User: The target is chloroplastic flavin mononucleotide hydrolase 1 from Mesangiospermae, possibly one domain of it: MVRLLPSLPPYLASLPKPTAPAFSSSLRPPTMSSSTPVPAAEASRPRKLPVLLFDVMDTIVRDPFYHHIPSFFQMSMKELLESKHPTAWSEFEMGMINESELAKKFFNDGRSFDLEGLKDCMVRAYEYVDGVEDILRSLKKNNYEMHTFTNYPVWYQLIEEKLKLSEYLSWTFCSCQIGKRKPSCDFYLHAVNHLSIDPGNCIFIDDRMVNIEAALSVGMVGLHFKDAEVLKNDLFSVGVELAPLVLEGETEAQ

The starting design is a 66-residue minibinder: MKLTKERREILEFMKEEMKEAGFSPEQIEQLMEKYEDELFDLLKELIKGYKTREEVMEEIRKLLEE

Folding the sequences together gives this model.
């Protein structure tokens, strides 16, 4: 028998297992439990298919932050790091400040900048990572339940407006809405509790290994994203079926 | 992960930060060869403000001790 969890901090050994049924009428001694199936605690009820949790930036959507923000300000990354407020962006990603507060706080010296121009720059740069939209379409065609699991500010709405990720998955878990972030284990536990699912039935896809390690630590399956071809192979290896994308030119008479 | 122009630019910036923090060229080359992904992730945390420069450099020093 193989122990699949990495060597992780001991505090994860006491992860809550909220398997207690939400069916409150079962408070009596259970000698004569009703013949109704005791609903598993919502967090532990198995689904027919695994649930997929997707990182967004540099997994589904190319992240413009590291190139396009310095370029917009006509700065090197070094110049940007020296002139920006050390925590304004992380506060924005965590939902602690809104975009008006970001605009005032972004630079150490309090200088103003063209906020709408920066937003337009980001929107022009948002694009799907090559081949990933087809994977999302194939998964949706096979009825996989899919959610975002992302560290991103309220500008996730700009991504949705341009790229319509909601055609495939739900924007369920975003750090700015929940006030938790990857790789903190509490964010992953929040997702498990929200979905009422055994973590072993969650498949988490992310381009950063530190985020994958955190998912493994709470019992999820983790797939380290490299590119669409690797992702297809990894999904197959864990038993996920991709629907063929049959186009009009393909014959069924094989 | 495929190397992108962006990834290489970010990693070149990290090399400069390590030089300023007093890492030798030999230490930097060893870190880049063995711990590129960890350095990339630490730099992202620094730039977005989840870790201070001091915290990042301390974590990098621990990588050398391994």
């Amino acid at each position: 028998m193989v122990r699949l969890l990495p060597s992780l901090p001991p505090y994860l050994a006491s992860l809550p297992k909220p398997t207690a049924p939400a069916f409150s009428s079962s408070l009596r001694p259970p000698t004569m439990s009703s013949s109704t199936p005791v609903p598993a605690a919502e967090a532990s009820r198995p689904r027919k298919l695994p649930v997929l949790l997707f990182d967004v930036m540099d997994t589904i959507v190319r992240d413009p932050f590291y190139h396009h923000i310095p370029s917009f300000f006509q700065m090197s990354m070094k110049e940007l790091l020296e002139s920006k407020h050390p925590t304004a962006w992380s506060e924005f990603e965590m939902g602690m400040i809104n975009e008006s507060e970001l605009a005032k706080k972004f630079f150490n010296d309090g200088r103003s900048f063209d906020l709408e121009g920066l937003k337009d720059c980001m929107v022009r740069a948002y694009e799907y990572v090559d081949g990933v939209e087809d994977i999302l379409r194939s998964l949706k065609k096979n009825n996989y339940e899919m959610h975002t699991f992302t560290n991103y500010p309220v500008w996730y709405q700009l991504i949705e407006e341009k790229l319509k990720l909601s055609e495939y998955l739900s924007w369920t878990f975003c750090s700015c809405q929940i006030g938790k972030r990857k790789p903190s284990c509490d964010f992953y536990l929040h997702a498990v509790n929200h979905l009422s699912i055994d973590p072993g039935n969650c498949i988490f896809i992310d381009d950063r290994m530190v985020n994958i390690e955190a998912a493994l630590s709470v019992g999820m399956v983790g797939l380290h994203f490299k590119d669409a071809e690797v992702l297809k192979n990894d999904l197959f290896s864990v038993g996920v079926e991709l629907a063929p994308l049959v186009l009009e030119g393909e014959t069924e008479a094989q | 992960m495929k190397l992108t122009k962006e990834r290489r630019e970010i990693l070149e910036f990290m090399k400069e930060e390590m030089k300023e923090a007093g890492f030798s060229p030999e230490q930097i080359e060893q870190l880049m060869e063995k711990y590129e992904d960890e350095l990339f992730d630490l730099l992202k945390e620094l730039i977005k403000g989840y870790k201070t420069r001091e915290e990042v450099m301390e974590e990098i020093r621990k990588l050398l001790e391994e």

How does it sit on the target?

Model: Every structure and effect described here comes from computational prediction, not measurement. On the binder's first helix, E6 touches target H67, I10 meets target Y66, and F13 lies against target M77, K78 and L81. Binder E17 and E20 form salt bridges with target K78.

On the second helix, D41 pairs with target R208, K44 with target D58, and E45 with target R181 and R208. Binder L46 rests on target L81, and I47 on target F65, Y66 and M77. Binder K48 lies along target F65, Y66 and W89 and pairs with target E93, which also hydrogen-bonds to Y50 in the following binder loop. This design is the reference until a variant improves on it.

User: What does K2→R do?

Model: K2→R leaves predicted affinity about the same. Neither side chain makes a lasting target contact from this loop at the binder's start, and the reference keeps K2.

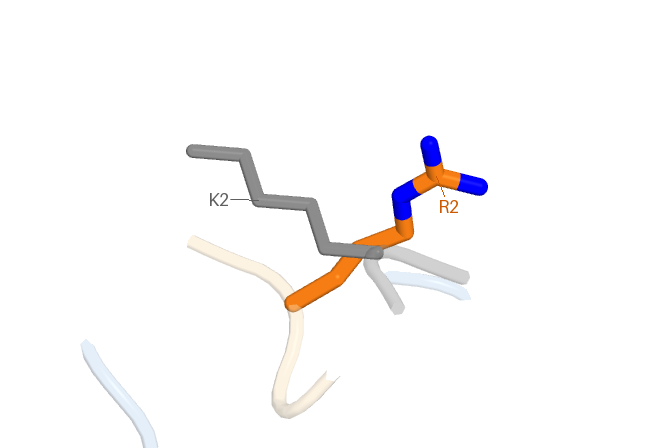
K2→R, with the old binder laid onto the new pose, the old side chain gray and the new one orange; target residues, blue in close-ups, are too distant to appear. Only one of the repeated predictions is pictured each time, with dashes for its possible hydrogen bonds; the text counts only contacts that most of the models share.

User: And G49→Y, just after the second helix?

Model: Predicted affinity is lower with G49→Y. Glycine only grazes target P86, T87 and S90, whereas tyrosine lies against target L81, K84 and P86 and hydrogen-bonds to the L81 backbone. However, binder F13 loses target L81, and binder D41 leaves target R208 and nears the like-charged target D207. The added bulk may disturb the fit elsewhere.

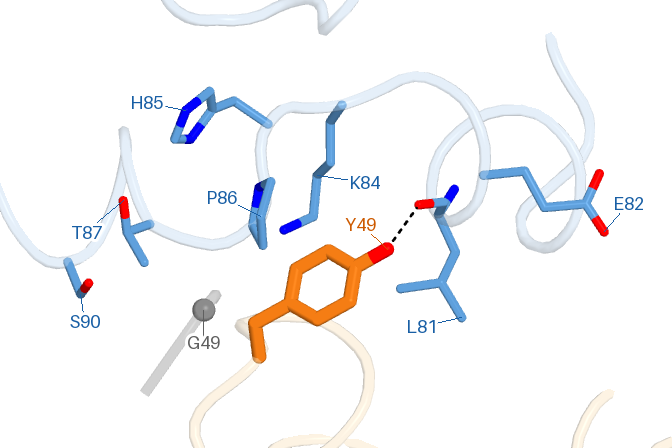
G49→Y beside target L81, K84 and P86.

User: What about L46→W, G49→T and Y50→E together?

Model: Together they lower predicted affinity. Binder W46 still meets target L81, and T49 hydrogen-bonds to the backbone of target P86. Binder E50 pairs with target R181 but gives up tyrosine's contacts with target S90 and E93. The binder also shifts, and its K48 loses target F65 and W89. No single replacement can be blamed.

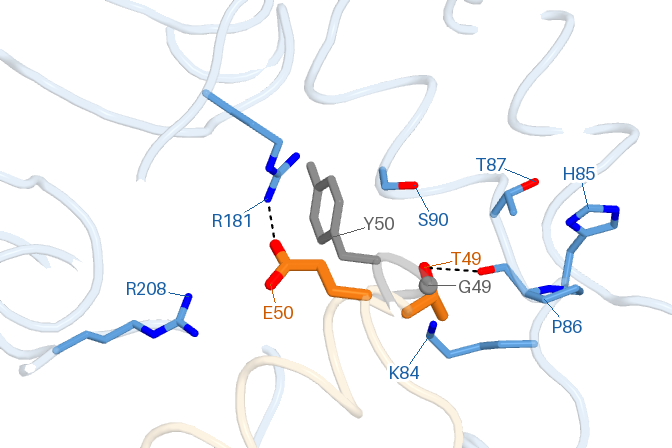
Y50→E and G49→T with target P86, S90 and R181.

User: How does R53→Q fare on the third helix?

Model: With R53→Q, predicted affinity hardly moves. Arginine only brushes target L81 and glutamine has no steady partner, so there seems little to lose.

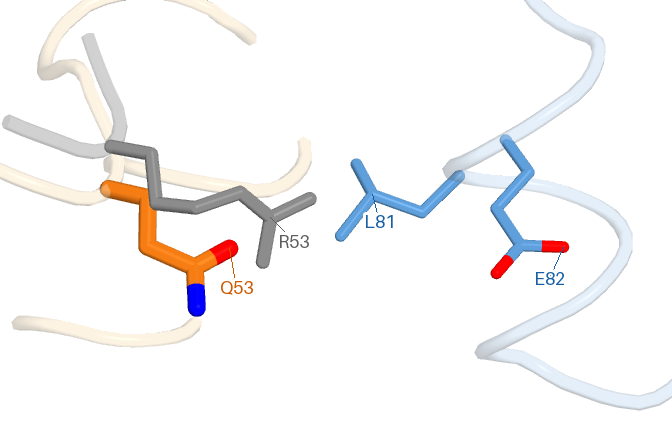
R53→Q near target L81 and E82.

User: What happens with E6→N, I10→H and L46→V?

Model: This variant has lower predicted affinity. Binder N6 hydrogen-bonds to target H67, but H10 scarcely reaches target Y66, and the shorter V46 scarcely reaches target L81. Looser hydrophobic packing is a plausible cause, though the individual effects are not separated.

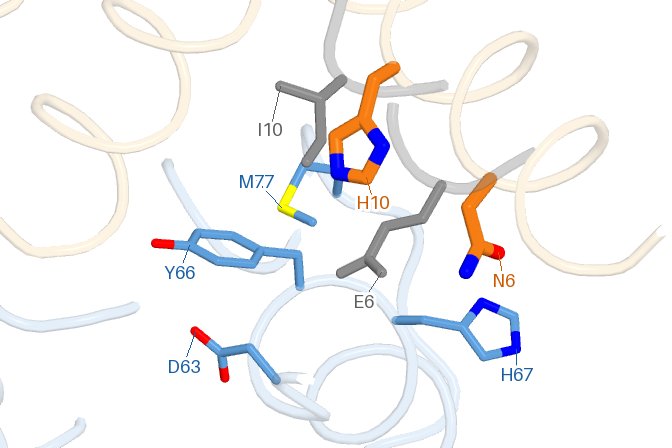
E6→N and I10→H with target Y66, H67 and M77.

User: And E6→H alone?

Model: Predicted affinity is essentially unchanged by E6→H. Histidine keeps glutamate's contact with target H67 and adds a hydrogen bond to it. Such a bond may gain little because it replaces bonds to water.

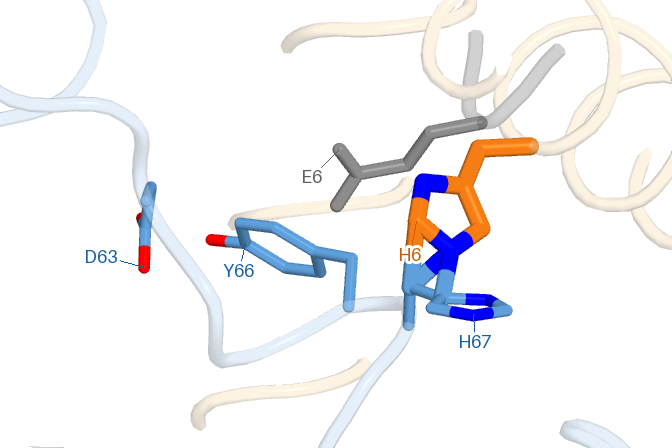
E6→H beside target D63, Y66 and H67.

User: What comes of F13→Y, E45→D and I47→Q?

Model: The three leave predicted affinity about level. Binder Y13 keeps phenylalanine's partners, while the shorter D45 holds target R208 but loses R181. Binder Q47 retains target F65 and its backbone bond to target K84, trading target Y66 and M77 for L81. Binder E6 gains a salt bridge to target R62, so gains may offset losses.

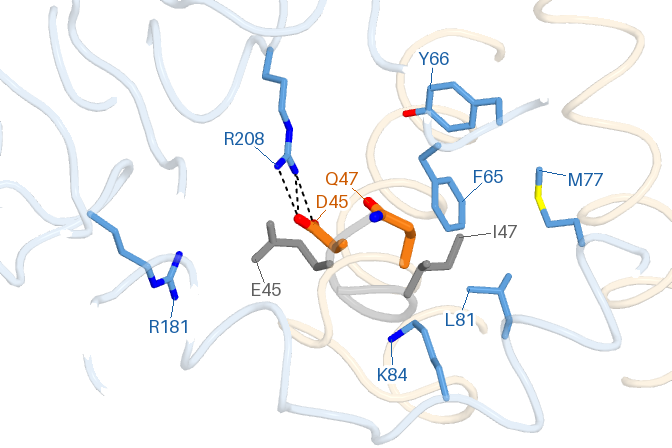
I47→Q and E45→D with target F65, L81, R181 and R208.

User: What does I47→W do?

Model: I47→W gives much the same predicted affinity. Tryptophan keeps isoleucine's contacts and extends over target P70, L80, L81 and K84. There is evidently room for a large ring, but the contacts do not explain why it brings no benefit.

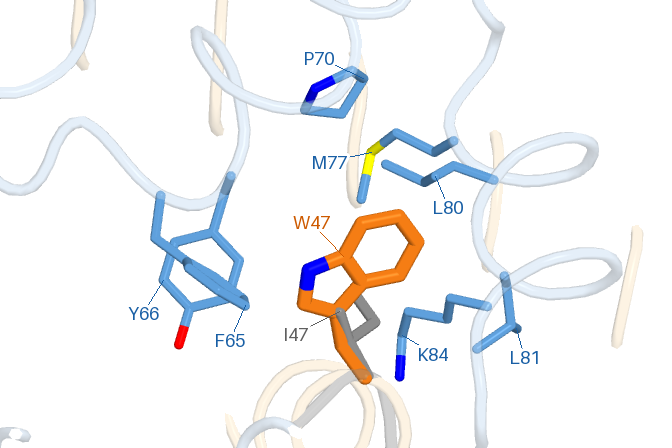
I47→W among target F65, Y66, P70, M77 and L80.

User: And E45→L, on the same helix?

Model: E45→L lowers predicted affinity. Leucine touches target R208 but cannot replace glutamate's salt bridges with target R181 and R208. These two arginines appear to favor a negative charge opposite them.

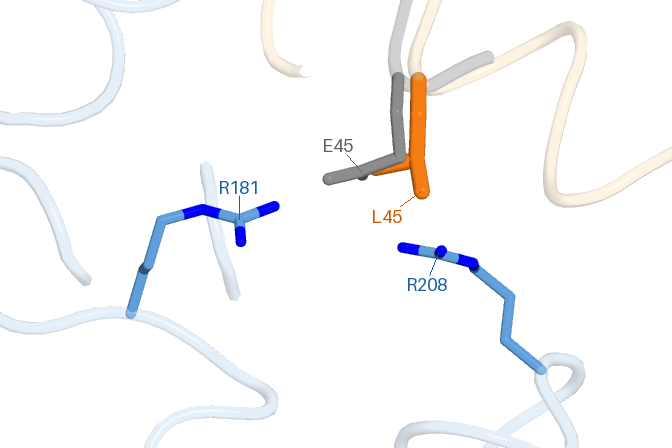
E45→L with target R181 and R208.

User: How about M1→Q, F13→Y and D41→L?

Model: Predicted affinity comes out lower for this combination. Binder position 1 has no stable contact either way, and Y13 keeps target K78 and L81 but loses M77. Binder L41 gives up the salt bridge to target R208 and only skims target D207. The missing charge is a reasonable suspect, though no variant isolates it.

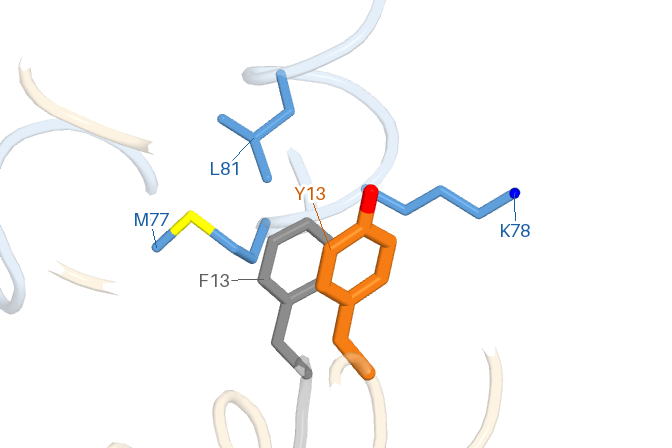
F13→Y beside target M77, K78 and L81.

User: What follows from K48→W?

Model: Lower predicted affinity follows from K48→W. Tryptophan still meets target F65 and W89, but loses target Y66, the salt bridge to target E93 and the backbone bond to target S90. Lysine probably suits this site because its hydrocarbon stem lies along aromatic rings while its charged tip reaches an acid.

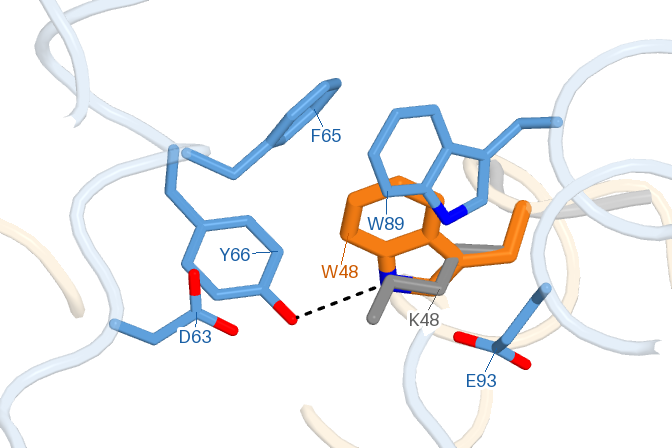
K48→W among target F65, Y66, W89 and E93.

User: And I47→T?

Model: Predicted affinity holds roughly steady with I47→T. Threonine loses target F65 and Y66 but keeps target M77 and the backbone bond to target K84. Every residue tried here preserves that bond, which may matter more than side-chain size.

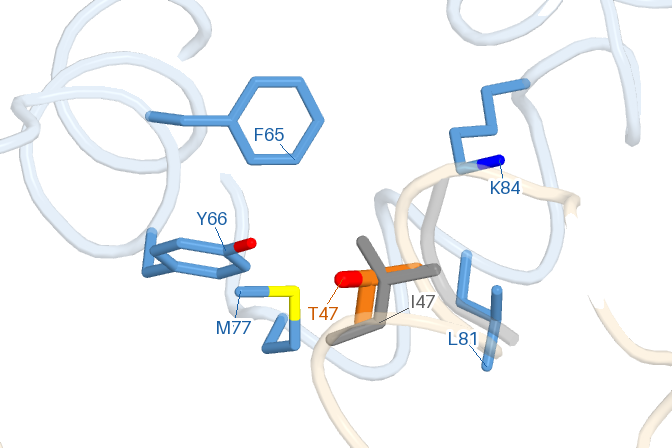
I47→T with target F65, Y66, M77 and K84.

User: What is the effect of E45→W?

Model: With E45→W, predicted affinity is lower. The ring settles against target P183 and V210, but the salt bridges to target R181 and R208 disappear, as does binder D41's bridge to target R208. As with leucine, nonpolar contact seems a poor substitute for charge pairing.

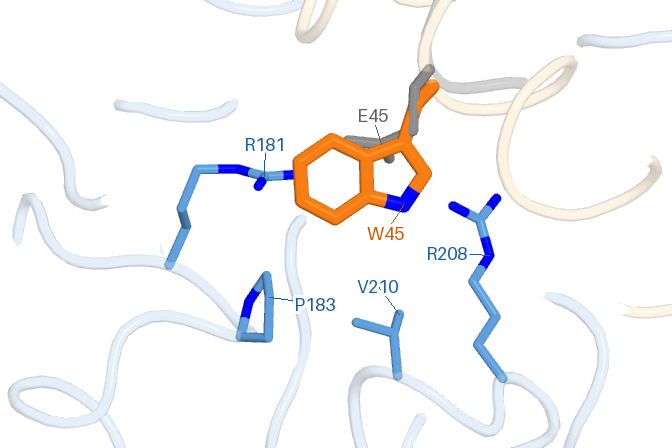
E45→W near target R181, P183, R208 and V210.

User: What about T4→S?

Model: T4→S makes no clear difference to predicted affinity. Neither residue engages the target consistently from this spot early in the first helix.

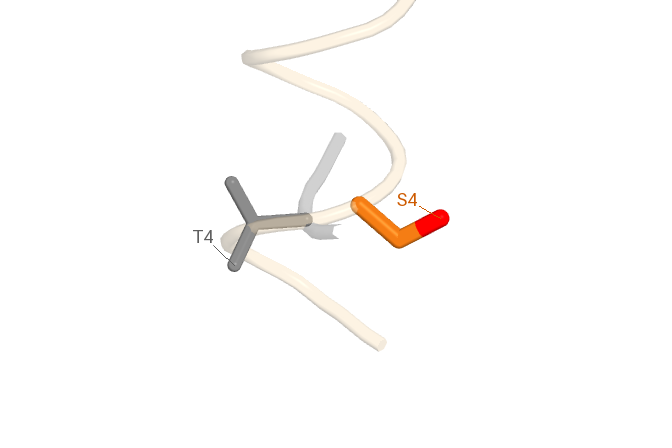
T4→S, with no target residue near enough to draw.

User: And K2→R, E6→F and Y50→L?

Model: These replacements give lower predicted affinity, so the starting design remains the reference. Binder R2 has no steady partner, and F6 lies against target Y66 and H67. Binder L50 keeps target R181 but loses target S90 and E93, including the hydrogen bond. Both variants lacking Y50 fare worse, suggesting that its ring and hydroxyl help, although each carries other replacements.

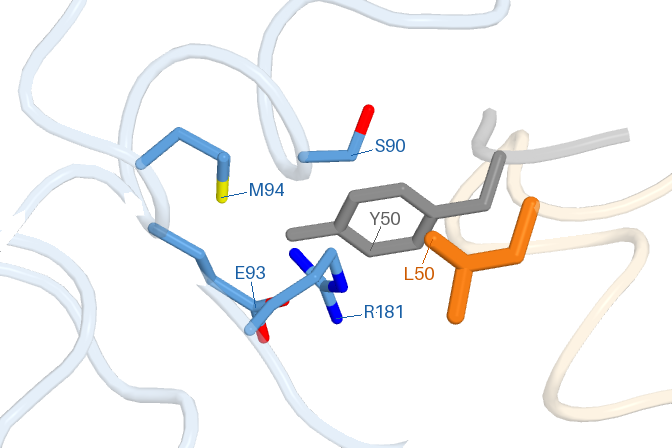
Y50→L with target S90, E93, M94 and R181.

User: What does K44→Q do?

Model: Predicted affinity is higher with K44→Q, and this variant becomes the reference. Glutamine gives up lysine's salt bridge to target D58, stays against target Y66 and adds a hydrogen bond to it. A neutral amide may fit better beside that ring, and a salt bridge does not always repay the cost of taking charges out of water.

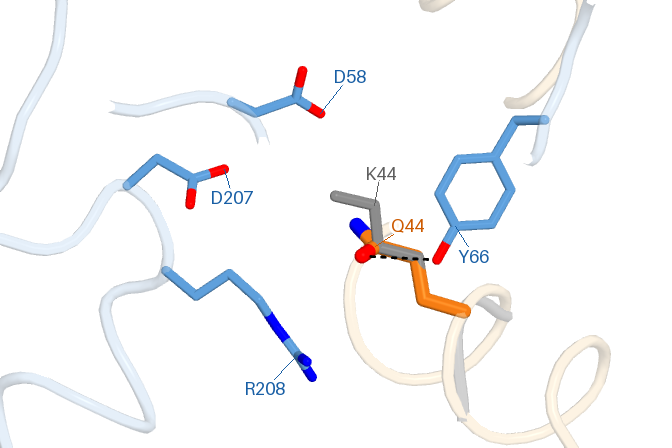
K44→Q among target D58, Y66, D207 and R208.

User: With Q44 in place, what about K5→E, E6→Q and F13→L?

Model: Together they give higher predicted affinity than the reference, and all are kept. Binder position 5 still has no steady partner. Binder Q6 leaves target H67, hydrogen-bonds to target D58 and R62, and rests on target Y66. Binder L13 keeps target M77 and K78 but loses L81. Meanwhile, binder M1 gains target H67 and a backbone bond to target R62, which binder L3 also touches. Closer seating of the binder's N-terminal end may explain the gain, but no replacement earns the credit alone.

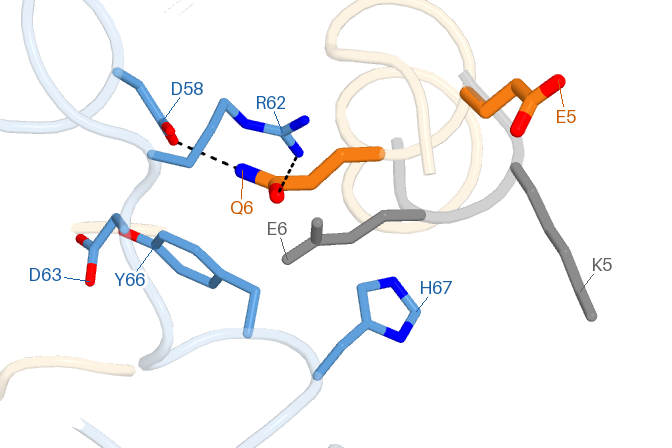
E6→Q and K5→E with target D58, R62, Y66 and H67.

User: Which design is best overall?

Model: The one carrying K5→E, E6→Q, F13→L and K44→Q has far higher predicted affinity than the start, and its interface is modelled with confidence.

Its sequence is: MKLTEQRREILELMKEEMKEAGFSPEQIEQLMEKYEDELFDLLQELIKGYKTREEVMEEIRKLLEE

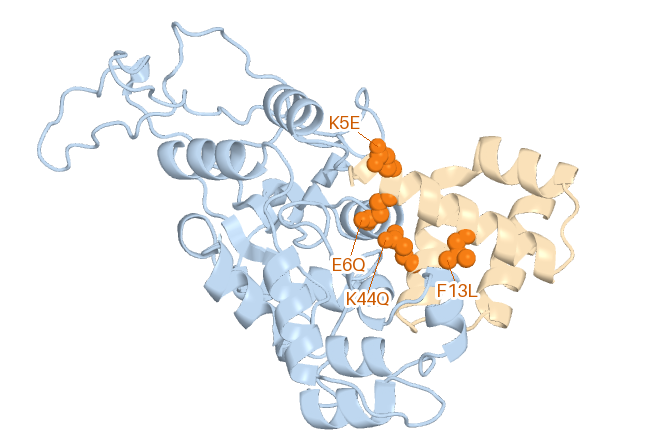
The whole final complex, with the target pale blue, the binder pale orange and side chains that differ from the start as orange spheres.

User: What does this target want from a binder?

Model: The predictions favor a second helix with an acid at 45 facing target R181 and R208, neutral glutamine at 44 against target Y66, and lysine at 48 reaching past target F65 and W89 to E93. Less directly, they support aspartate at binder position 41 near target R208, tyrosine at 50 by target E93, and hydrophobic residues at 10 and 46 long enough to reach target Y66 and L81. On the first helix, they favor E5, Q6 and L13 as a set, with Q6 bonding to target D58 and R62.

Binder position 47 tolerates varied side chains while its backbone holds target K84. The predictions disfavor hydrophobic replacements at binder position 45, tryptophan at 48 and bulk in place of G49, even where these create new contacts.